# Nanobody recognition of a Lewinella barstar family protein

The target was a barstar family protein from an unclassified Lewinella, possibly a single domain of it.

Target sequence: MRTIELDGTAFDDLEGFYNEVERKLTSGLDWRVGHNLDAFNDILYGGFGVHEPHEAVNLIWRHSGRSQQVLGWPETEKYWATKVRTFHPNNRHIALARLESAKRQDGPTLYEMLCSIIREHPSLTLMEE

Starting nanobody, numbered sequentially along the chain: QVQLVESGGGLVQAGGTLKLSCAASGSISSFSYMAWYRQAPGKQRELVASILRGRIFYYADSVKGRFTISKDNAENTLYLRMNSLKPEDTAVYYCKAARREDGLGYSYWGQGTQVTVSS

All structures described here, and every gain, loss or lack of change in binding, were computed rather than measured.

## CDR3 and CDR1 against the target's helices

The first candidate carried L104→I in CDR3, where the leucine lay against target I94. This variant was predicted to bind more strongly, and it became the parent. The isoleucine made only glancing contact with I94, so the contacts did not explain the gain.

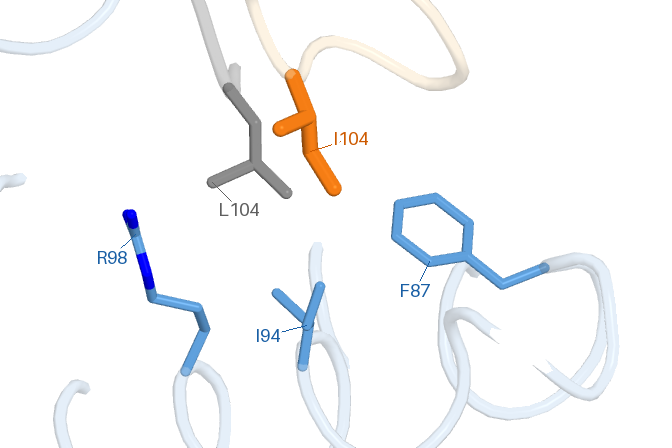
L104→I near target F87, I94 and R98, with the old side chain in gray, the new one in orange and target residues in blue. Only one of the repeated predictions is pictured each time, with dashes for its possible hydrogen bonds; the description keeps to bonds found in a majority of the models.

G103→R replaced a glycine whose backbone hydrogen-bonded to target D38. Once it was introduced, the predicted interaction weakened sharply, and the mutation was dropped. No reliable binding geometry emerged. A long, charged side chain may have been hard to accommodate here, despite the acidic residue nearby.

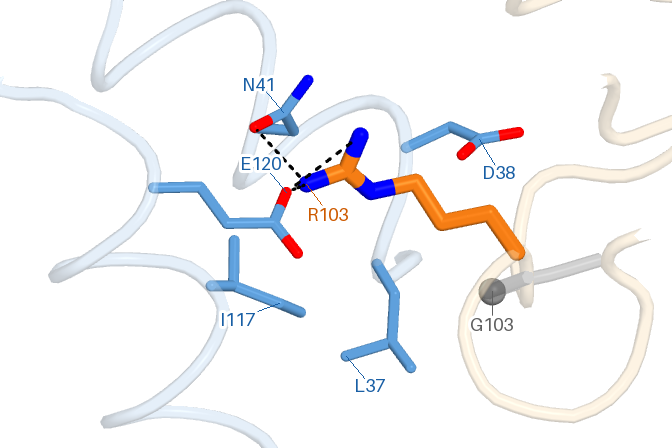
G103→R with target L37, D38, N41, I117 and E120.

D102→G removed an aspartate that touched target F87 and bonded through its backbone to target D38. The modelled complex strengthened as a result, and the glycine was kept. Its backbone bonded to both D38 and Y79 of the target, while binder E101 gained a hydrogen bond to target N91 and binder I104 met target W80. The mutation plausibly relieved repulsion from D38 and let the loop settle more closely.

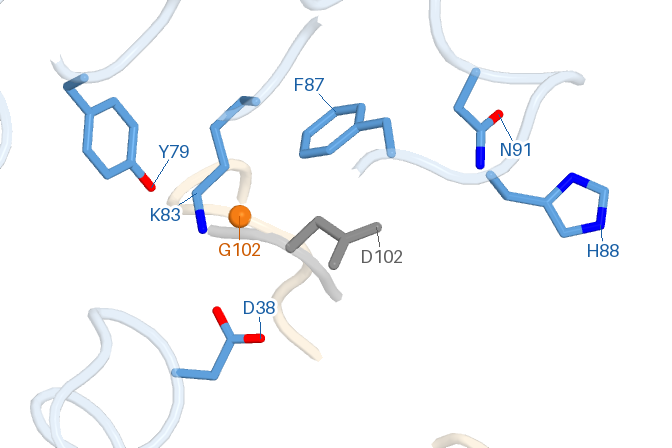
D102→G with target D38, Y79, F87 and N91.

In CDR1, S32→H replaced a serine that hydrogen-bonded to target D42. It weakened predicted binding and was discarded. The histidine bonded to target N41 and Y45 and lay against the latter, but binder R100, G102 and G103 all lost contacts with target D38. The larger ring may have displaced CDR3.

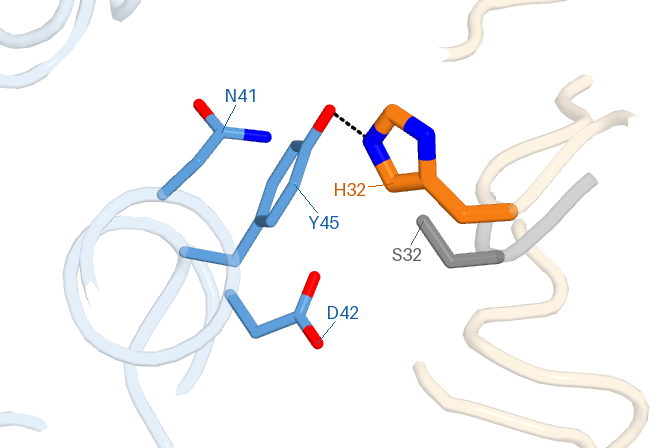
S32→H with target N41, D42 and Y45.

G103→Y returned to the glycine bonded to target D38, now with G102 beside it. The mutation made the nanobody bind better in the prediction and was carried forward. The tyrosine lay among target Y79, W80, M113 and I117, and its backbone bonded to Y79 in place of that of G102. Binder I104 gained contact with target I94, although binder S32 lost its bond to target D42. An uncharged aromatic ring appeared to fill a largely hydrophobic site that glycine had left empty.

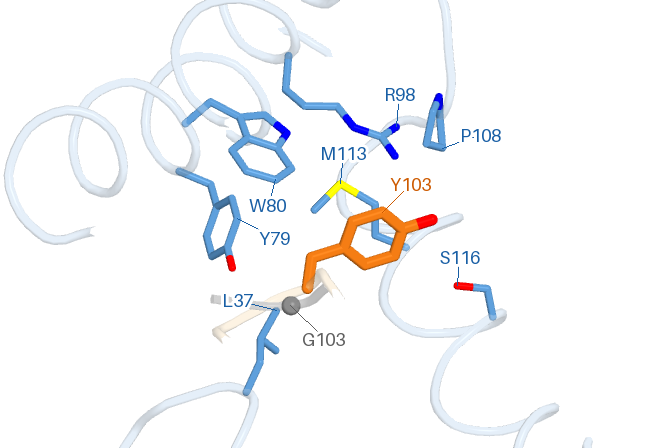
G103→Y with target L37, Y79, W80, R98 and M113.

## Along the CDR3 loop

S107→K altered a position with no consistent target contact. The variant was predicted to bind more strongly and became the parent. The lysine had no lasting contact either. Long-range attraction to acidic target residues such as E120 was possible, but the contacts offered no direct explanation.

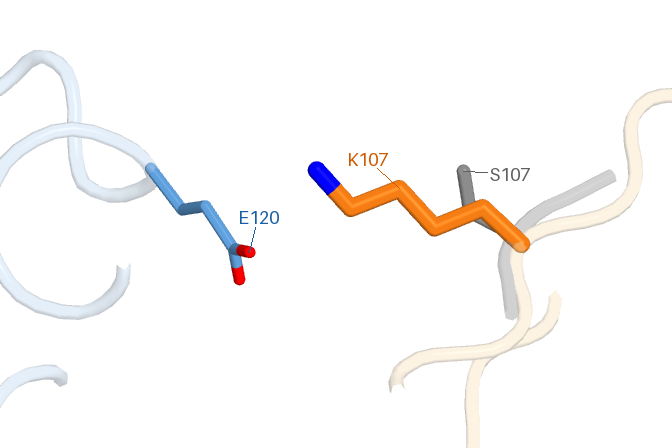
S107→K with target E120.

E101→L replaced a glutamate that rested on target F87 and hydrogen-bonded to target N91 and the backbone of H88. With leucine introduced, the computed interaction weakened greatly, and the parent was retained. The variant could not be placed reliably on the target. Leucine could offer a nonpolar surface to F87 but could form neither side-chain hydrogen bond, which suggested that those bonds anchored the loop.

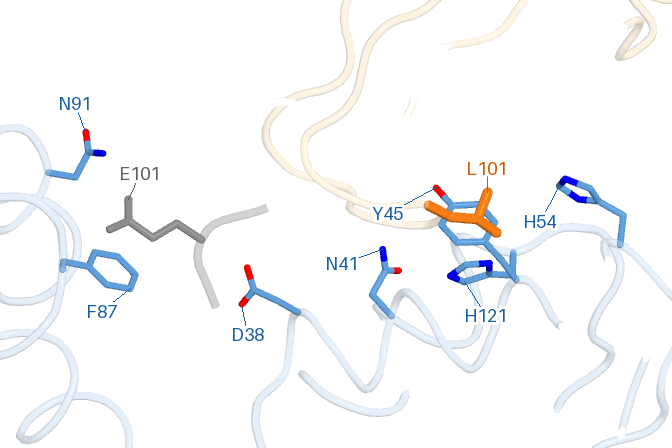
E101→L, with the variant laid onto the earlier design's pose, near target F87 and N91.

I104→L restored the original residue at a position that by then touched target W80, F87 and I94. The modelled complex became far weaker, and isoleucine stayed. No credible arrangement of the two proteins was found. Leucine had been tolerated in the starting design, so the remodelled loop had perhaps come to depend on the shape of isoleucine, which branches closer to the backbone.

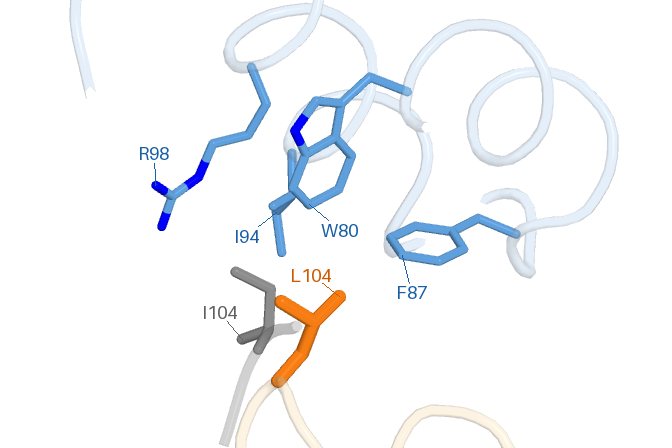
I104→L with target W80, F87, I94 and R98.

Y103→D removed a ring that contacted target Y79, W80, R98, M113 and I117, at a position whose backbone bonded to Y79. The mutation severely weakened predicted binding and was rejected. The binding mode became uncertain. Aspartate probably lost the ring's packing while bringing a charge into mostly nonpolar surroundings, a difficulty it may have shared with the earlier arginine.

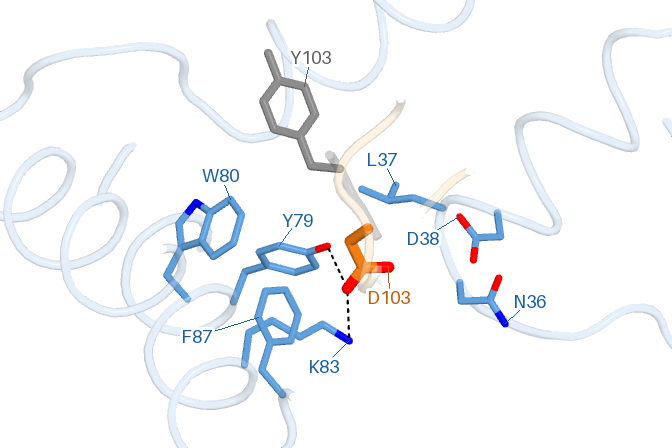
Y103→D with target L37, D38, Y79, W80 and F87.

R100→F replaced an arginine that lay along target D38, N41 and I117 and formed a salt bridge with target E120. This made the nanobody bind far worse in the model, and arginine was retained. Phenylalanine kept the packing and added target L37, while binder Y103 reached target P108 and binder K107 took up a salt bridge with E120. However, the bridge from position 100 was gone, and binder E101 lost its hold on target F87, H88 and N91. The new contacts evidently did not compensate.

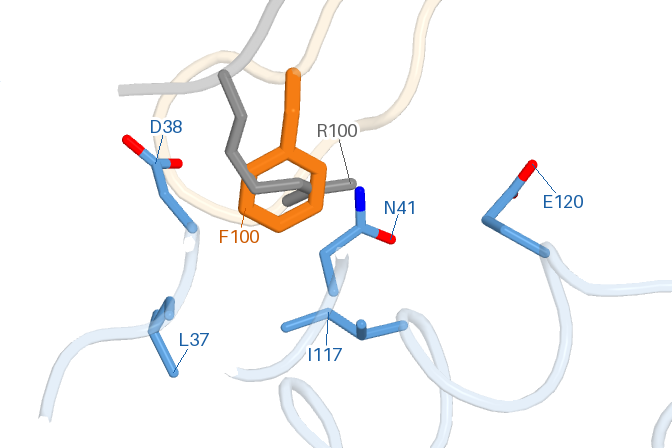
R100→F with target L37, D38, N41, I117 and E120.

R100→H put a polar ring in place of the same arginine and its bridge to target E120. This variant was expected to bind much less strongly and was also set aside. Histidine hydrogen-bonded to target N41 and E120 and still touched I117. Binder S32, R53 and Y103 gained contacts with target D42, F48 and R98, respectively, but E101 again lost its anchorage. Both replacements suggested that arginine's reach and charge helped hold the neighbouring loop in position.

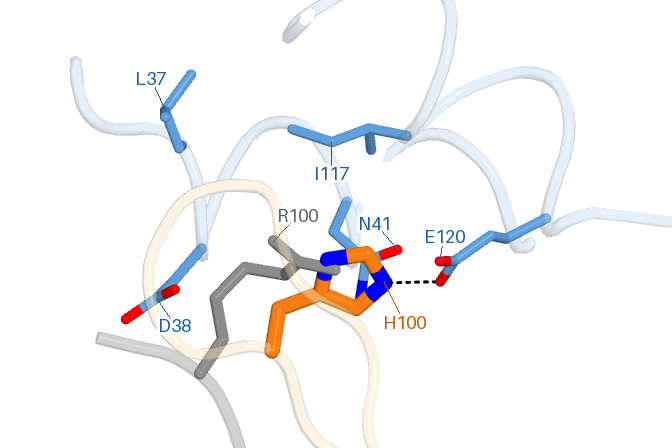
R100→H with target D38, N41, I117 and E120.

G102→V added a branched side chain where the backbone bonded to target D38. Once it was present, the predicted interaction weakened drastically, so glycine remained. The model gave no dependable placement for the nanobody. Valine may have crowded the target or prevented the backbone conformation that glycine allowed.

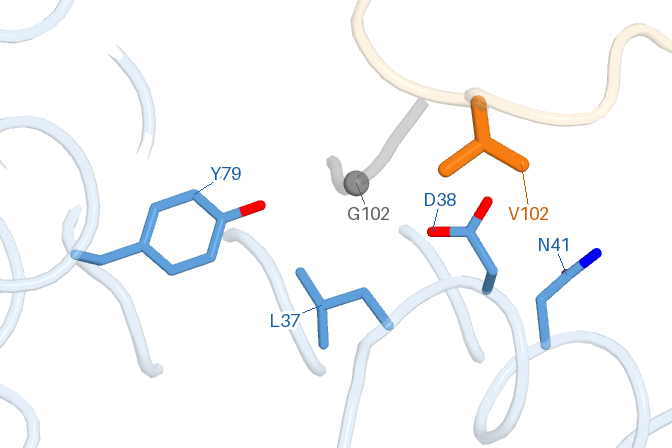
G102→V, with the variant laid onto the earlier design's pose, near target L37, D38, N41 and Y79.

I104→D placed an acid at the position contacting target W80, F87 and I94. Owing to this mutation, the computed complex weakened greatly, and the candidate was abandoned. Again, no well-defined complex emerged. Burying a carboxylate among these nonpolar side chains would be costly, and together with the leucine result this suggested that both hydrophobicity and shape mattered.

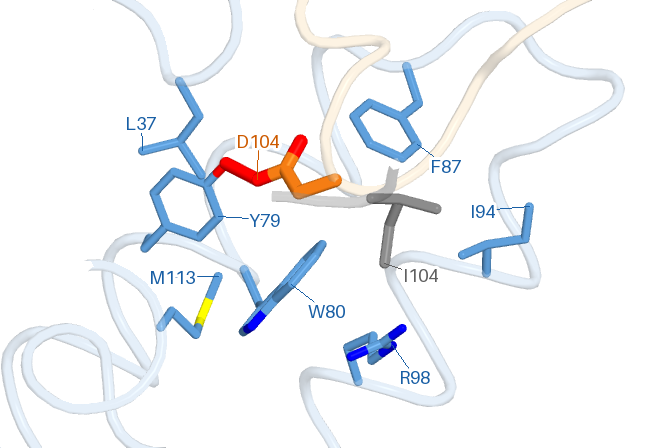
I104→D with target W80, F87, I94 and R98.

## CDR2 and its neighbouring loops

L52→V shortened a CDR2 side chain that rested on target Y45 and F48. It improved predicted binding and entered the parent. Valine kept both contacts and added target D42. Binder S32 regained its bond to D42, S50 bonded to target H54, and R53 bonded to the backbone of target V33. In exchange, binder Y33 lost its hydrogen bond to H54, and F57 moved off target Y45 and G46. The smaller residue apparently allowed CDR2 to reseat more favourably.

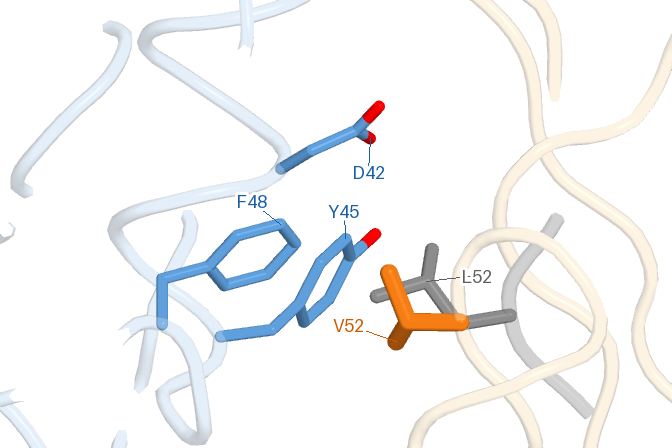
L52→V with target D42, Y45 and F48.

In this parent, G102→I again tested the glycine whose backbone bonded to target D38. The mutation left the nanobody binding far worse by prediction and was not kept. Isoleucine touched target N91, but the D38 bond disappeared. Binder E101 lost its contacts with target F87 and H88, and binder Y33 no longer rested on target H54. Since aspartate had been tolerated here, if less well than glycine, the branching near the backbone shared by valine and isoleucine may have been particularly disruptive.

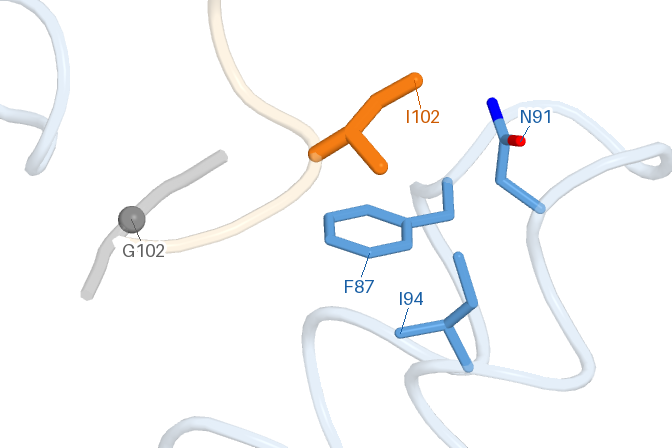
G102→I, with the old binder laid onto the new pose, near target F87, N91 and I94.

S32→N enlarged the CDR1 serine that hydrogen-bonded to target D42. The variant was predicted to bind less strongly, and serine was retained. Asparagine preserved the bond and also pressed against D42, so no lost contact accounted for the decline. Taken with the histidine result, it suggested that a small side chain fitted best.

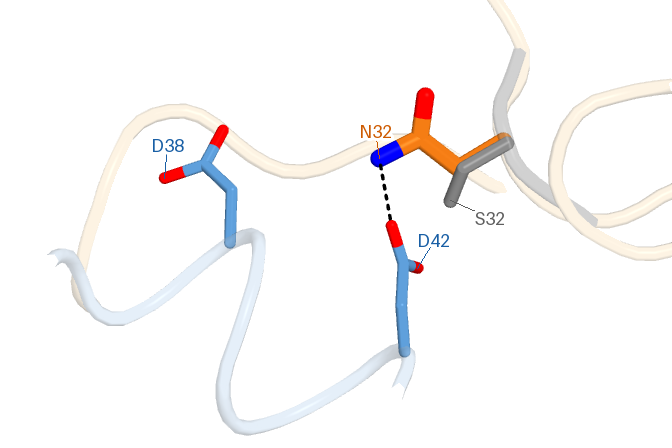
S32→N with target D38 and D42.

F57→Y added a hydroxyl to a CDR2 ring that now only grazed target P53. After its introduction, the predicted interaction persisted essentially unaltered, and the parent stood. Tyrosine made the same marginal contact, presumably because the position had come to lie at the edge of the interface.

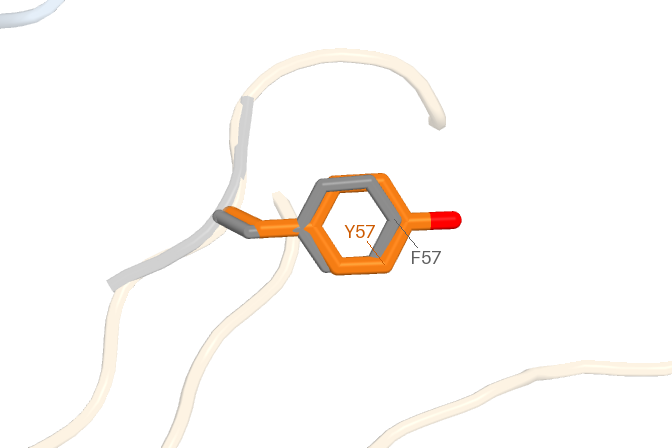
F57→Y, with no target residue close enough to be drawn.

Y33→F removed the hydroxyl from a CDR1 ring that lay against target Y45 and H54. The modelled complex remained about as strong as before, and the mutation was not adopted. Phenylalanine kept Y45 but lost H54, and binder R53 no longer packed against target D42. The hydroxyl, which had already lost its bond to H54, seemed dispensable.

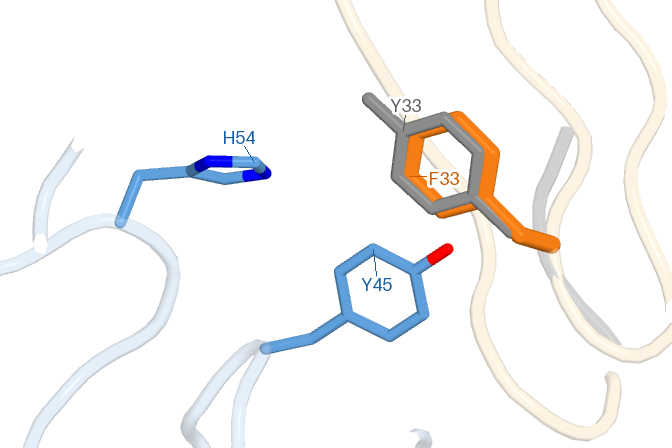
Y33→F with target Y45 and H54.

## What the target asked of a binder

The best design combined L52→V + D102→G + G103→Y + L104→I + S107→K. It was predicted to bind far better than the starting nanobody, and its interface was modelled with confidence.

Final sequence: QVQLVESGGGLVQAGGTLKLSCAASGSISSFSYMAWYRQAPGKQRELVASIVRGRIFYYADSVKGRFTISKDNAENTLYLRMNSLKPEDTAVYYCKAARREGYIGYKYWGQGTQVTVSS

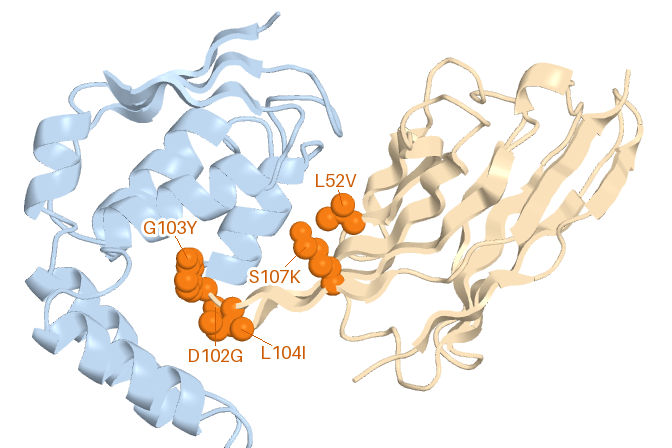
The whole final complex, with the target in pale blue, the binder in pale orange and the side chains that differ from the start as orange spheres.

The predictions placed the strictest demands on binder positions 100 to 104. They favoured arginine at 100 to pair with target E120, glutamate at 101 to bond with target H88 and N91, and glycine at 102 to bring the backbone to target D38. Position 103 was best served by an aromatic ring, tyrosine, against target Y79, W80, R98, M113 and I117, and position 104 by isoleucine against target W80, F87 and I94. Lysine was preferred to serine at 107, for reasons that remained unclear.

On the surface formed by target D42, Y45, F48 and H54, the predictions favoured compact residues: serine at binder position 32 and valine at 52. Binder R53 formed a salt bridge with D42, and L47, S50 and Y58 met H54, although these positions were never varied. Either phenylalanine or tyrosine served at 33 and 57.

The predictions argued against rings in place of R100, a nonpolar replacement for E101, branched side chains at 102, charges at 103, aspartate or leucine at 104, and larger residues at 32. Added contacts were of little value when they came at the expense of the CDR3 hydrogen bonds to target D38, H88 and N91.